An arginine sits midway along a strand of the DUF6406 domain-containing protein from Streptomyces, with greasy side chains and other charges close by. Our starting minibinder, 94 residues long, lays a helix across that arginine and pairs a short strand with the target's backbone.

Target sequence: MSAAFSEIELRHAIPERRNGVRFILRYVKIPDEGPMTVSLTVVADEEAKYVLAVGETFSARGETWVVARADPTSGDARAVLRLMA

Starting binder: GPKLVLSPGDVSNFSKDELKFAYREFLEIMEEAKKEGFKPVPLTEFFDKNDNLIGVLPRFADSSDELYEEVKEAKEKDGIKRVTLRIPLFPLNQ

Computed backbone of the complex, before any changes:
């Protein structure tokens, strides 16, 4: 992680803002089978909801973001998004 | 069974508009959790300046306006510095 401002840590259901985009972590899901996923609300020109595994991407305002990490610690779910440019 | 792990929502410093948005998200999250087979238990939690939990209400306020006033009043009371919304989930039929 060479540039800290290229990542956003989402720790709770509070919007984090970057370049006119708001990111909200809703929850981390651990299914019985398959990968852990994060549920996100992303608000740019429009509001979009995503359910993504670590390594999956989404686009907002012409930029590509990846779910870099997810932490399903009980009571303190977290996710880290990384701007891929 | 599957697990759904929620972020706590620190609502201590929201504007009314931010709080209206967050409140909607929390209500939607509770409905999604029910569809996933959980019973959501809404909690409003109050913490002092040292992050000690000093109060818990087993519900959310009835509206975002009421929540705004509840948070404002909590911050004016002795020692309350942080208010969070949390939704513990319990599997149905357990």
């Amino acid at each position: 992680m060479s540039a800290a401002f290229s990542e956003i840590e989402l720790r709770h259901a509070i919007p984090e803002r970057r370049n006119g985009v708001r990111f909200i972590l809703r929850y981390v899901k651990i299914p019985d089978e398959g990968p852990m996923t994060v549920s996100l609300t992303v608000v740019a020109d429009e509001e979009a909801k995503y359910v993504l595994a670590v390594g999956e991407t989404f686009s907002a305002r012409g930029e590509t973001w990846v779910v870099a990490r997810a932490d399903p610690t009980s009571g303190d779910a977290r996710a880290v998004l990384r701007l891929m440019a | 069974g599957p697990k759904l792990v929620l972020s706590p929502g620190d609502v201590s410093n929201f504007s009314k508009d931010e709080l209206k948005f967050a409140y909607r998200e929390f209500l939607e999250i509770m409905e999604e959790a029910k569809k996933e087979g959980f019973k959501p238990v809404p909690l409003t939690e109050f913490f002092d300046k040292n992050d000690n939990l000093i109060g818990v209400l087993p519900r959310f306020a009835d509206s975002s306006d009421e929540l705004y006033e509840e948070v404002k009043e909590a911050k004016e009371k002795d020692g309350i510095k942080r208010v969070t919304l949390r939704i513990p989930l319990f599997p149905l039929n357990q």

Every structure here is predicted, and every verdict on binding is computed from those models, not measured.

The arginine is the target's Arg26. Substitutions are always in the binder, and each mutant is compared with the baseline, the best design so far.

Does Asp10Pro + Glu28Ile + Ile29Phe cost us anything in binding? On the binder's helix, Glu28 forms salt bridges with target Arg26 and Lys49, and Ile29 leans on Arg26. Asp10, in a loop, has no regular partner.

Result: Yes, predicted binding falls sharply. The model cannot place the binder reliably. Losing the salt bridges may matter, but we cannot separate the three substitutions.

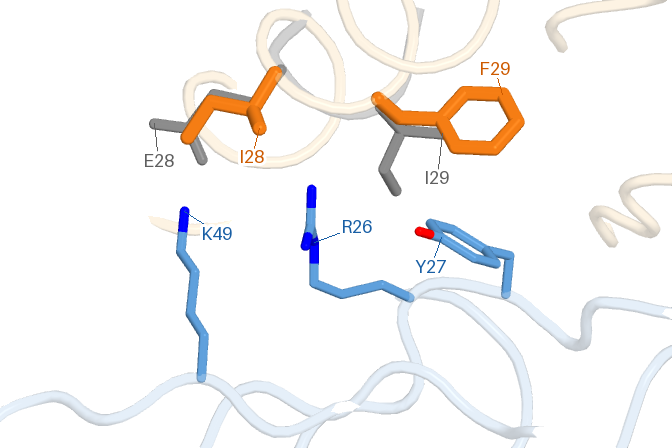
Ile29Phe and Glu28Ile near target Arg26, Tyr27 and Lys49, with old side chains gray, new ones orange and target residues blue. In every panel, a dashed line is a polar contact in that particular model; the text follows the consensus of the predictions, so the two can differ.

What happens to binding in the Ser7Gln mutant? Ser7, in the loop after the binder's first strand, touches target His12 and hydrogen-bonds to the backbone of Ala77.

Result: It likely stays put. Glutamine bonds instead to the backbone of target Arg11 and His12 and reaches Leu25, apparently an even trade. We keep serine.

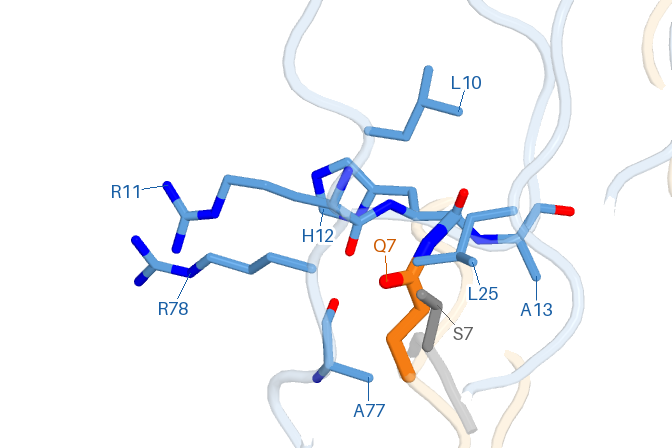
Ser7Gln with target Arg11, His12, Leu25 and Ala77.

Is there any binding benefit from Pro88Glu? This loop proline makes no lasting contact with the target.

Result: No predicted benefit, and no harm. Glutamate finds no partner either, and despite small contact gains elsewhere, the baseline stands.

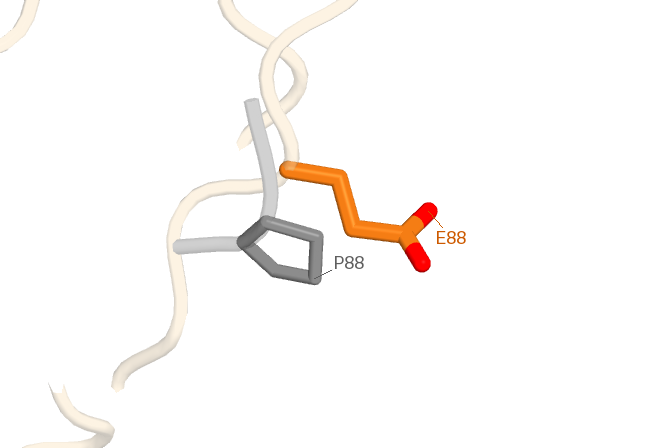
Pro88Glu, with no target residue near enough to draw.

Does Glu25Gln improve binding? From the helix, Glu25 forms salt bridges with target Arg26 and Lys49 and hydrogen-bonds to Thr41, but sits near the negative Glu47.

Result: No, the prediction is roughly neutral. Glutamine hydrogen-bonds to target Arg26 and Thr41 and rests against Ile24. Relief from repulsion may offset the lost salt bridges. The baseline is unchanged.

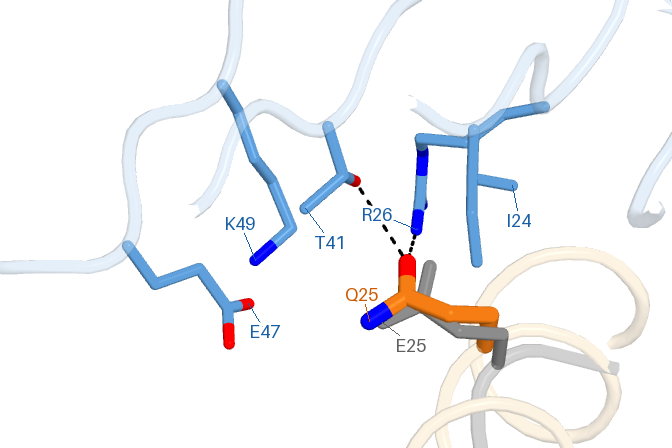
Glu25Gln among target Ile24, Arg26, Thr41, Glu47 and Lys49.

Does Ser7Gly cost us anything? It removes the side chain lying by target His12 and Ala77.

Result: No, it brings a large predicted gain and becomes the baseline. Glycine's backbone bonds to target His12, while the binder's neighboring Leu6 now touches His12 and forms backbone hydrogen bonds with target Asp76 and Ala77. Having no side chain probably lets the loop settle closer.

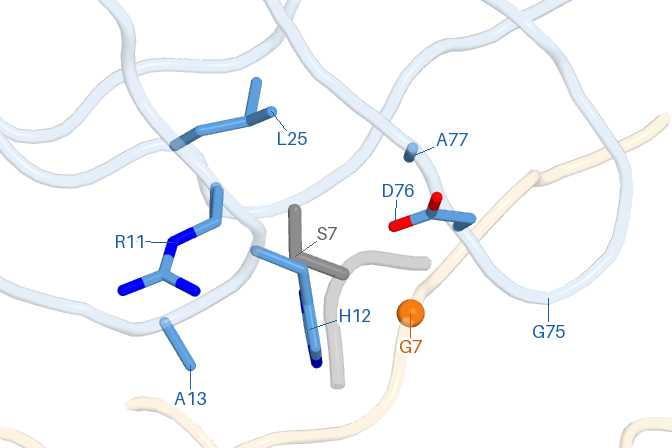
Ser7Gly beside target His12, Gly75, Asp76 and Ala77.

What happens to binding with Glu18Asp? Glu18, early in the helix, has no consistent target contact.

Result: It likely goes up, and we carry Asp18 forward. It meets target Pro15 and forms salt bridges with Arg17 and Arg22. The charge is the same, so the shorter side chain seems to position it better.

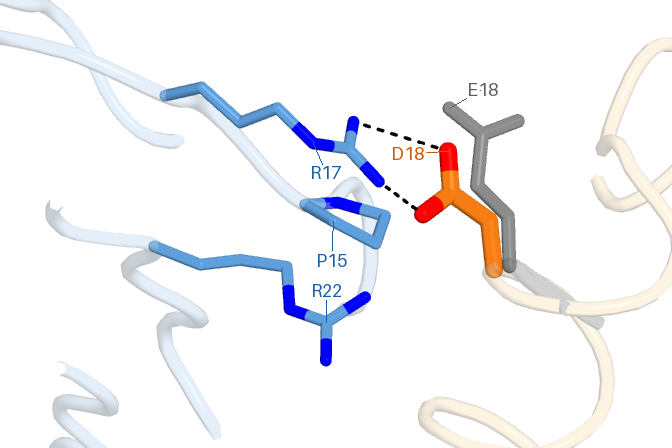
Glu18Asp with target Pro15, Arg17 and Arg22.

Any binding benefit from Glu25Tyr? In this baseline, Glu25 lies against target Ile24 and Thr41 and pairs with Arg26 and Lys49.

Result: None. It is a serious predicted liability. Tyrosine touches target Thr41 and hydrogen-bonds to Glu47, but the position's salt bridges vanish, as does the one between binder Glu28 and target Lys49. Since uncharged glutamine is tolerated here, the ring's bulk is the likelier problem.

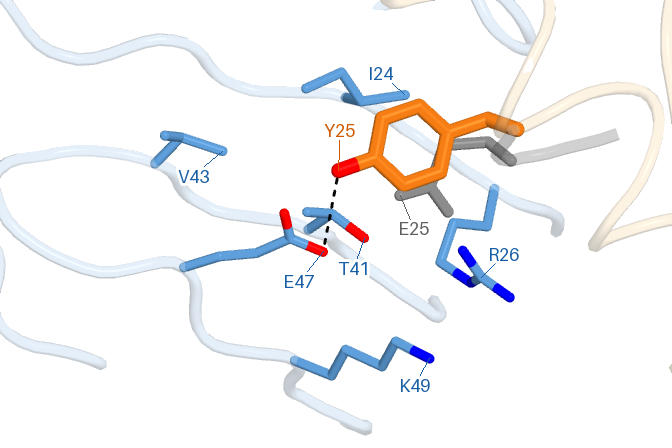
Glu25Tyr among target Arg26, Thr41, Glu47 and Lys49.

Does Gly7Ile improve binding? In the current model, Gly7 only grazes target His12 and the loop from Gly75 to Ala77.

Result: No, it makes predicted binding much worse. Isoleucine presses against target His12 and Ala77, while binder Leu6 loses its His12 contact and its backbone bond to Asp76. The branched side chain appears to wedge the loop away.

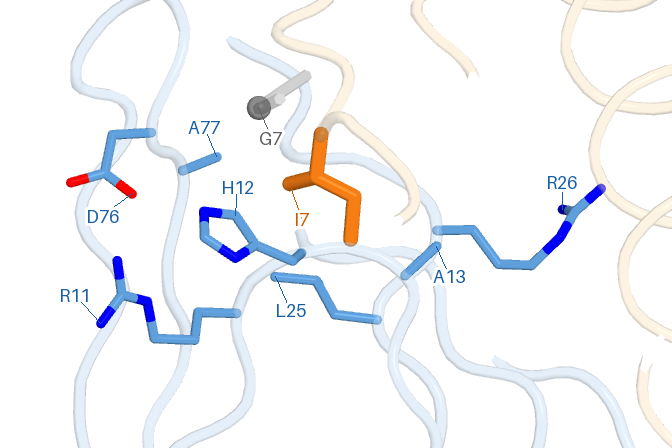
Gly7Ile beside target His12, Asp76 and Ala77.

Does Asp18Gln + Arg24Trp + Ile29Glu cost us anything? Along the helix, Asp18 pairs with target Arg17 and Arg22, Arg24 pairs with target Glu47, and Ile29 covers target Arg26 and Tyr27.

Result: Yes, the computed loss is heavy. No dependable binding arrangement emerges. Removing salt bridges and a hydrophobic contact together could explain it, though no single substitution can be blamed.

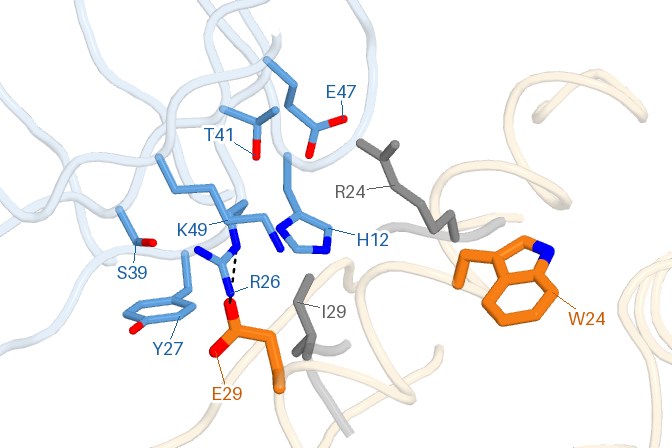
Ile29Glu and Arg24Trp near target Arg26, Tyr27, Glu47 and Lys49.

What happens to binding in the Val5Ile mutant? On the binder's strand, Val5 pairs its backbone with target Val28 and nestles among Val28, Pro72 and Ala77.

Result: It likely holds steady. Isoleucine makes the same contacts, so its extra carbon seems to add little. Valine stays.

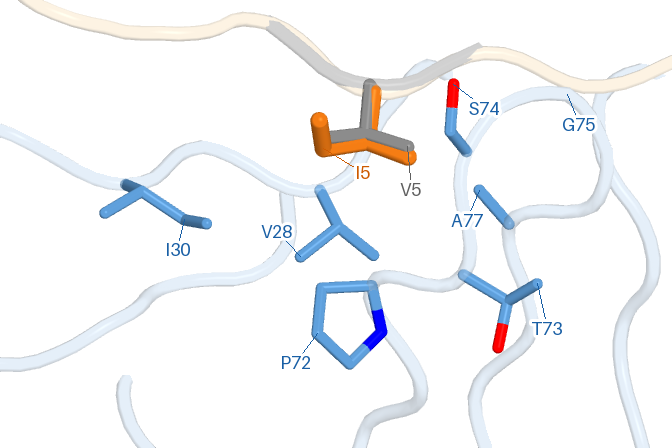
Val5Ile against target Val28, Pro72 and Ala77.

Any binding benefit from Gly9Ala? This loop glycine just brushes target His12 and Ala13.

Result: Yes, a predicted benefit, and Ala9 joins the baseline. Its own contacts remain faint and do not explain the gain. Elsewhere, binder Gly7 bonds to target His12 and binder Asp17 pairs with target Arg17, so alanine may help by steadying the loop.

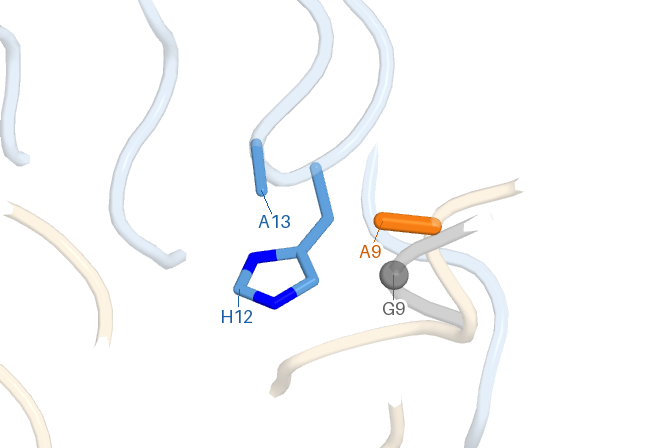
Gly9Ala next to target His12 and Ala13.

Does Leu6Val + Gly7His + Phe21Asp improve binding? Leu6 touches target His12 and Tyr27 and bonds to the backbone of Asp76 and Ala77, while Gly7 bonds to His12. The helix's Phe21 spreads over target Pro15, Arg22, Ile24, Thr41 and Val43.

Result: No, predicted binding is far worse, and the binder's placement becomes uncertain. Crowding the loop and putting a charge on a largely greasy patch are both plausible causes.

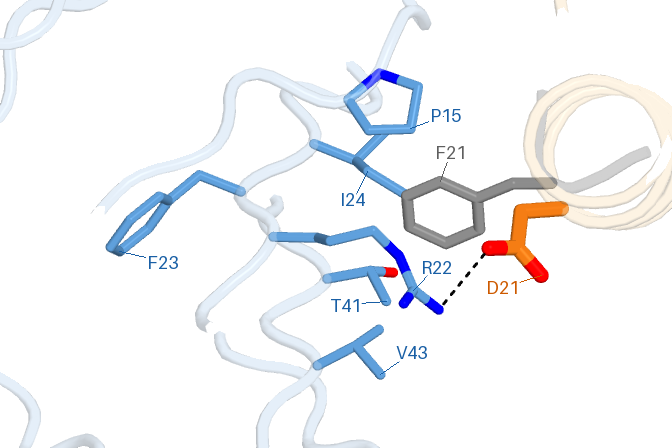
Phe21Asp facing target Pro15, Arg22, Ile24, Thr41 and Val43.

Does Glu25Gln + Phe26Asp + Ile29Val cost us anything? In the helix, Glu25 pairs with target Arg26 and Lys49, Phe26 touches target His12 and Ala13, and Ile29 rests on target Arg26 and Tyr27.

Result: No, it gains predicted binding, and all three enter the baseline. Gln25 hydrogen-bonds to target Arg26 and Thr41, Asp26 hydrogen-bonds to target His12, and Val29 keeps isoleucine's partners. Glu25Gln alone is neutral in the starting design, which hints that the other substitutions or the changed background matter.

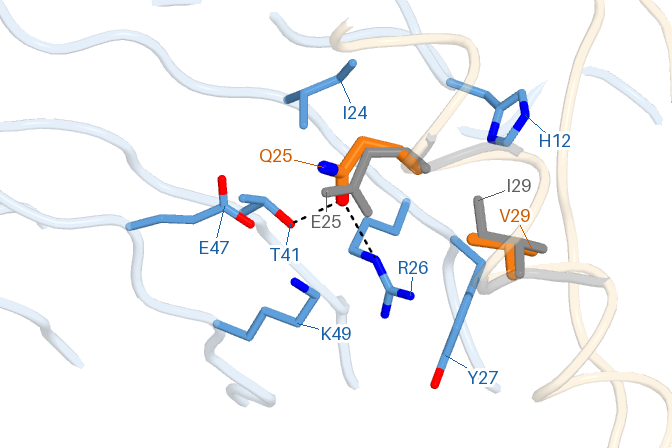
Glu25Gln and Ile29Val with target Ile24, Arg26, Tyr27 and Thr41.

What happens to binding with Gly7Asn? Here Gly7 makes only glancing contact with target His12, Gly75, Asp76 and Ala77.

Result: It likely goes down. Asparagine engages all of them and hydrogen-bonds to the backbone of Asp76 and Ala77, but binder Leu6 loses its own bonds there, and binder Asp26 lets go of target His12. The new contacts seem a poor replacement for those they displace.

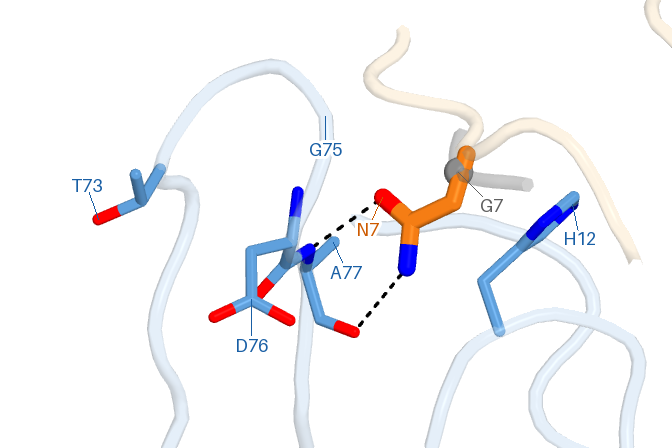
Gly7Asn beside target His12, Gly75, Asp76 and Ala77.

Any binding benefit from Asp18Gln + Arg24Tyr + Val29Glu? Asp18 holds target Arg17 and Arg22, Arg24 pairs with target Glu47, and Val29 sits against target Arg26 and Tyr27.

Result: None. The predicted penalty is large. Glu29 gains a salt bridge to target Arg26, but Gln18 and Tyr24 mostly disengage. The binder shifts, losing backbone bonds to target Ile30 and Asp32. Perhaps the original charge pairs help keep it aligned.

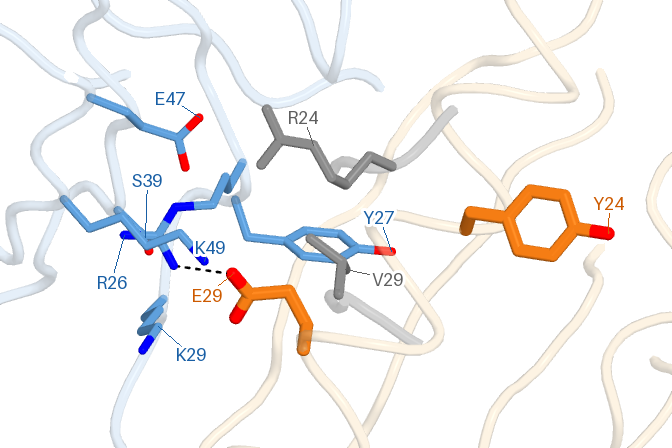
Val29Glu and Arg24Tyr near target Arg26, Tyr27, Glu47 and Lys49.

Does Leu6Asn + Gly7Leu + Ala9Tyr improve binding? Leu6 contacts target His12, Tyr27, Asp76 and Ala77, Gly7 skims the surface beside it, and Ala9 touches target Ala13.

Result: No, modelled binding is much weaker. Leu7 lies along target Gly75 to Ala77 and Tyr9 meets target His12 and Ala13, but Asn6 retains only a faint touch on His12. The lost backbone pairing may outweigh the added packing.

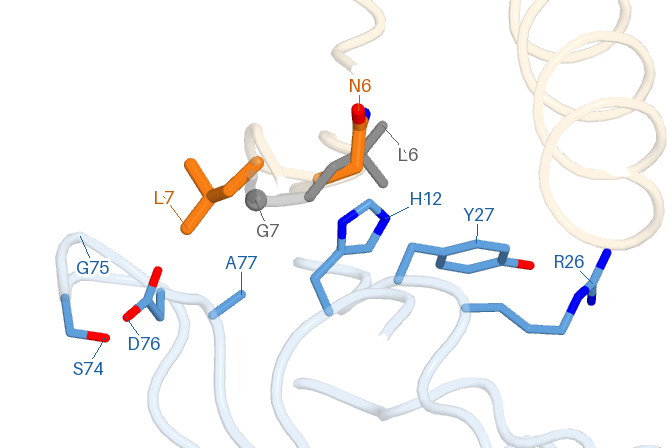
Leu6Asn and Gly7Leu with target His12, Tyr27, Asp76 and Ala77.

Does Pro2Tyr + Leu6Ile + Ala9Trp cost us anything? Pro2, near the binder's tip, lightly brushes target Lys29 through Asp32. Leu6 links target His12 and Tyr27 with Asp76 and Ala77, and Ala9 meets target Ala13.

Result: Yes, a great deal of predicted binding is lost. Tyr2 rests on target Lys29 and Trp9 on target Ala13, while Ile6 keeps only His12. The loop's backbone bonds disappear even with Gly7 present, possibly because isoleucine branches close to the backbone, though either new ring could contribute.

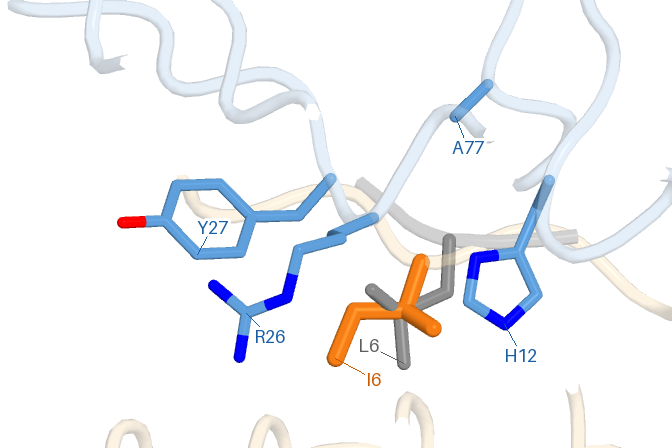
Leu6Ile near target His12, Arg26, Tyr27 and Ala77.

The best design overall is Ser7Gly + Gly9Ala + Glu18Asp + Glu25Gln + Phe26Asp + Ile29Val. Its interface is confidently modelled, and it is predicted to bind far better than the start.

Final binder: GPKLVLGPADVSNFSKDDLKFAYRQDLEVMEEAKKEGFKPVPLTEFFDKNDNLIGVLPRFADSSDELYEEVKEAKEKDGIKRVTLRIPLFPLNQ

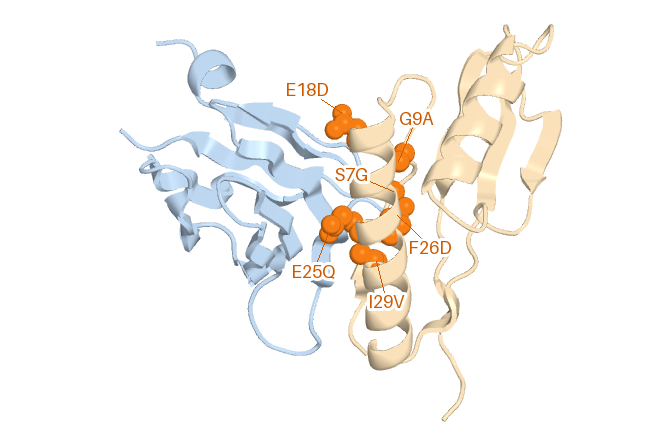
The whole final complex, with the target pale blue, the binder pale orange and side chains that differ from the start as orange spheres.

So what does this target want? The predictions favor a close backbone fit. Binder Lys3 and Val5 pair with target Ile30 and Val28, and Leu6 continues onto target Asp76 and Ala77. That stretch does best with valine or isoleucine at binder position 5, leucine at 6, alanine at 9 and, most clearly, glycine at 7.

Along the helix, they favor a short acid at position 18 for target Arg17 and Arg22, and glutamine or glutamate at 25. The best design also keeps Phe21 on the target's hydrophobic patch, Arg24 opposite target Glu47, Asp26 by target His12 and a modest hydrophobic side chain at 29. Its Glu28, Glu32 and Glu36 face the target's positive Arg26, Lys49 and Lys29. None of these further positions is tested alone, so their individual worth is less certain.

The predictions argue against a side chain at binder position 7, a bulky ring at 25, and combinations that replace Leu6 or strip the salt bridges from positions 18 and 24. Extra side-chain contact tends to be a bad bargain here when it costs backbone hydrogen bonds.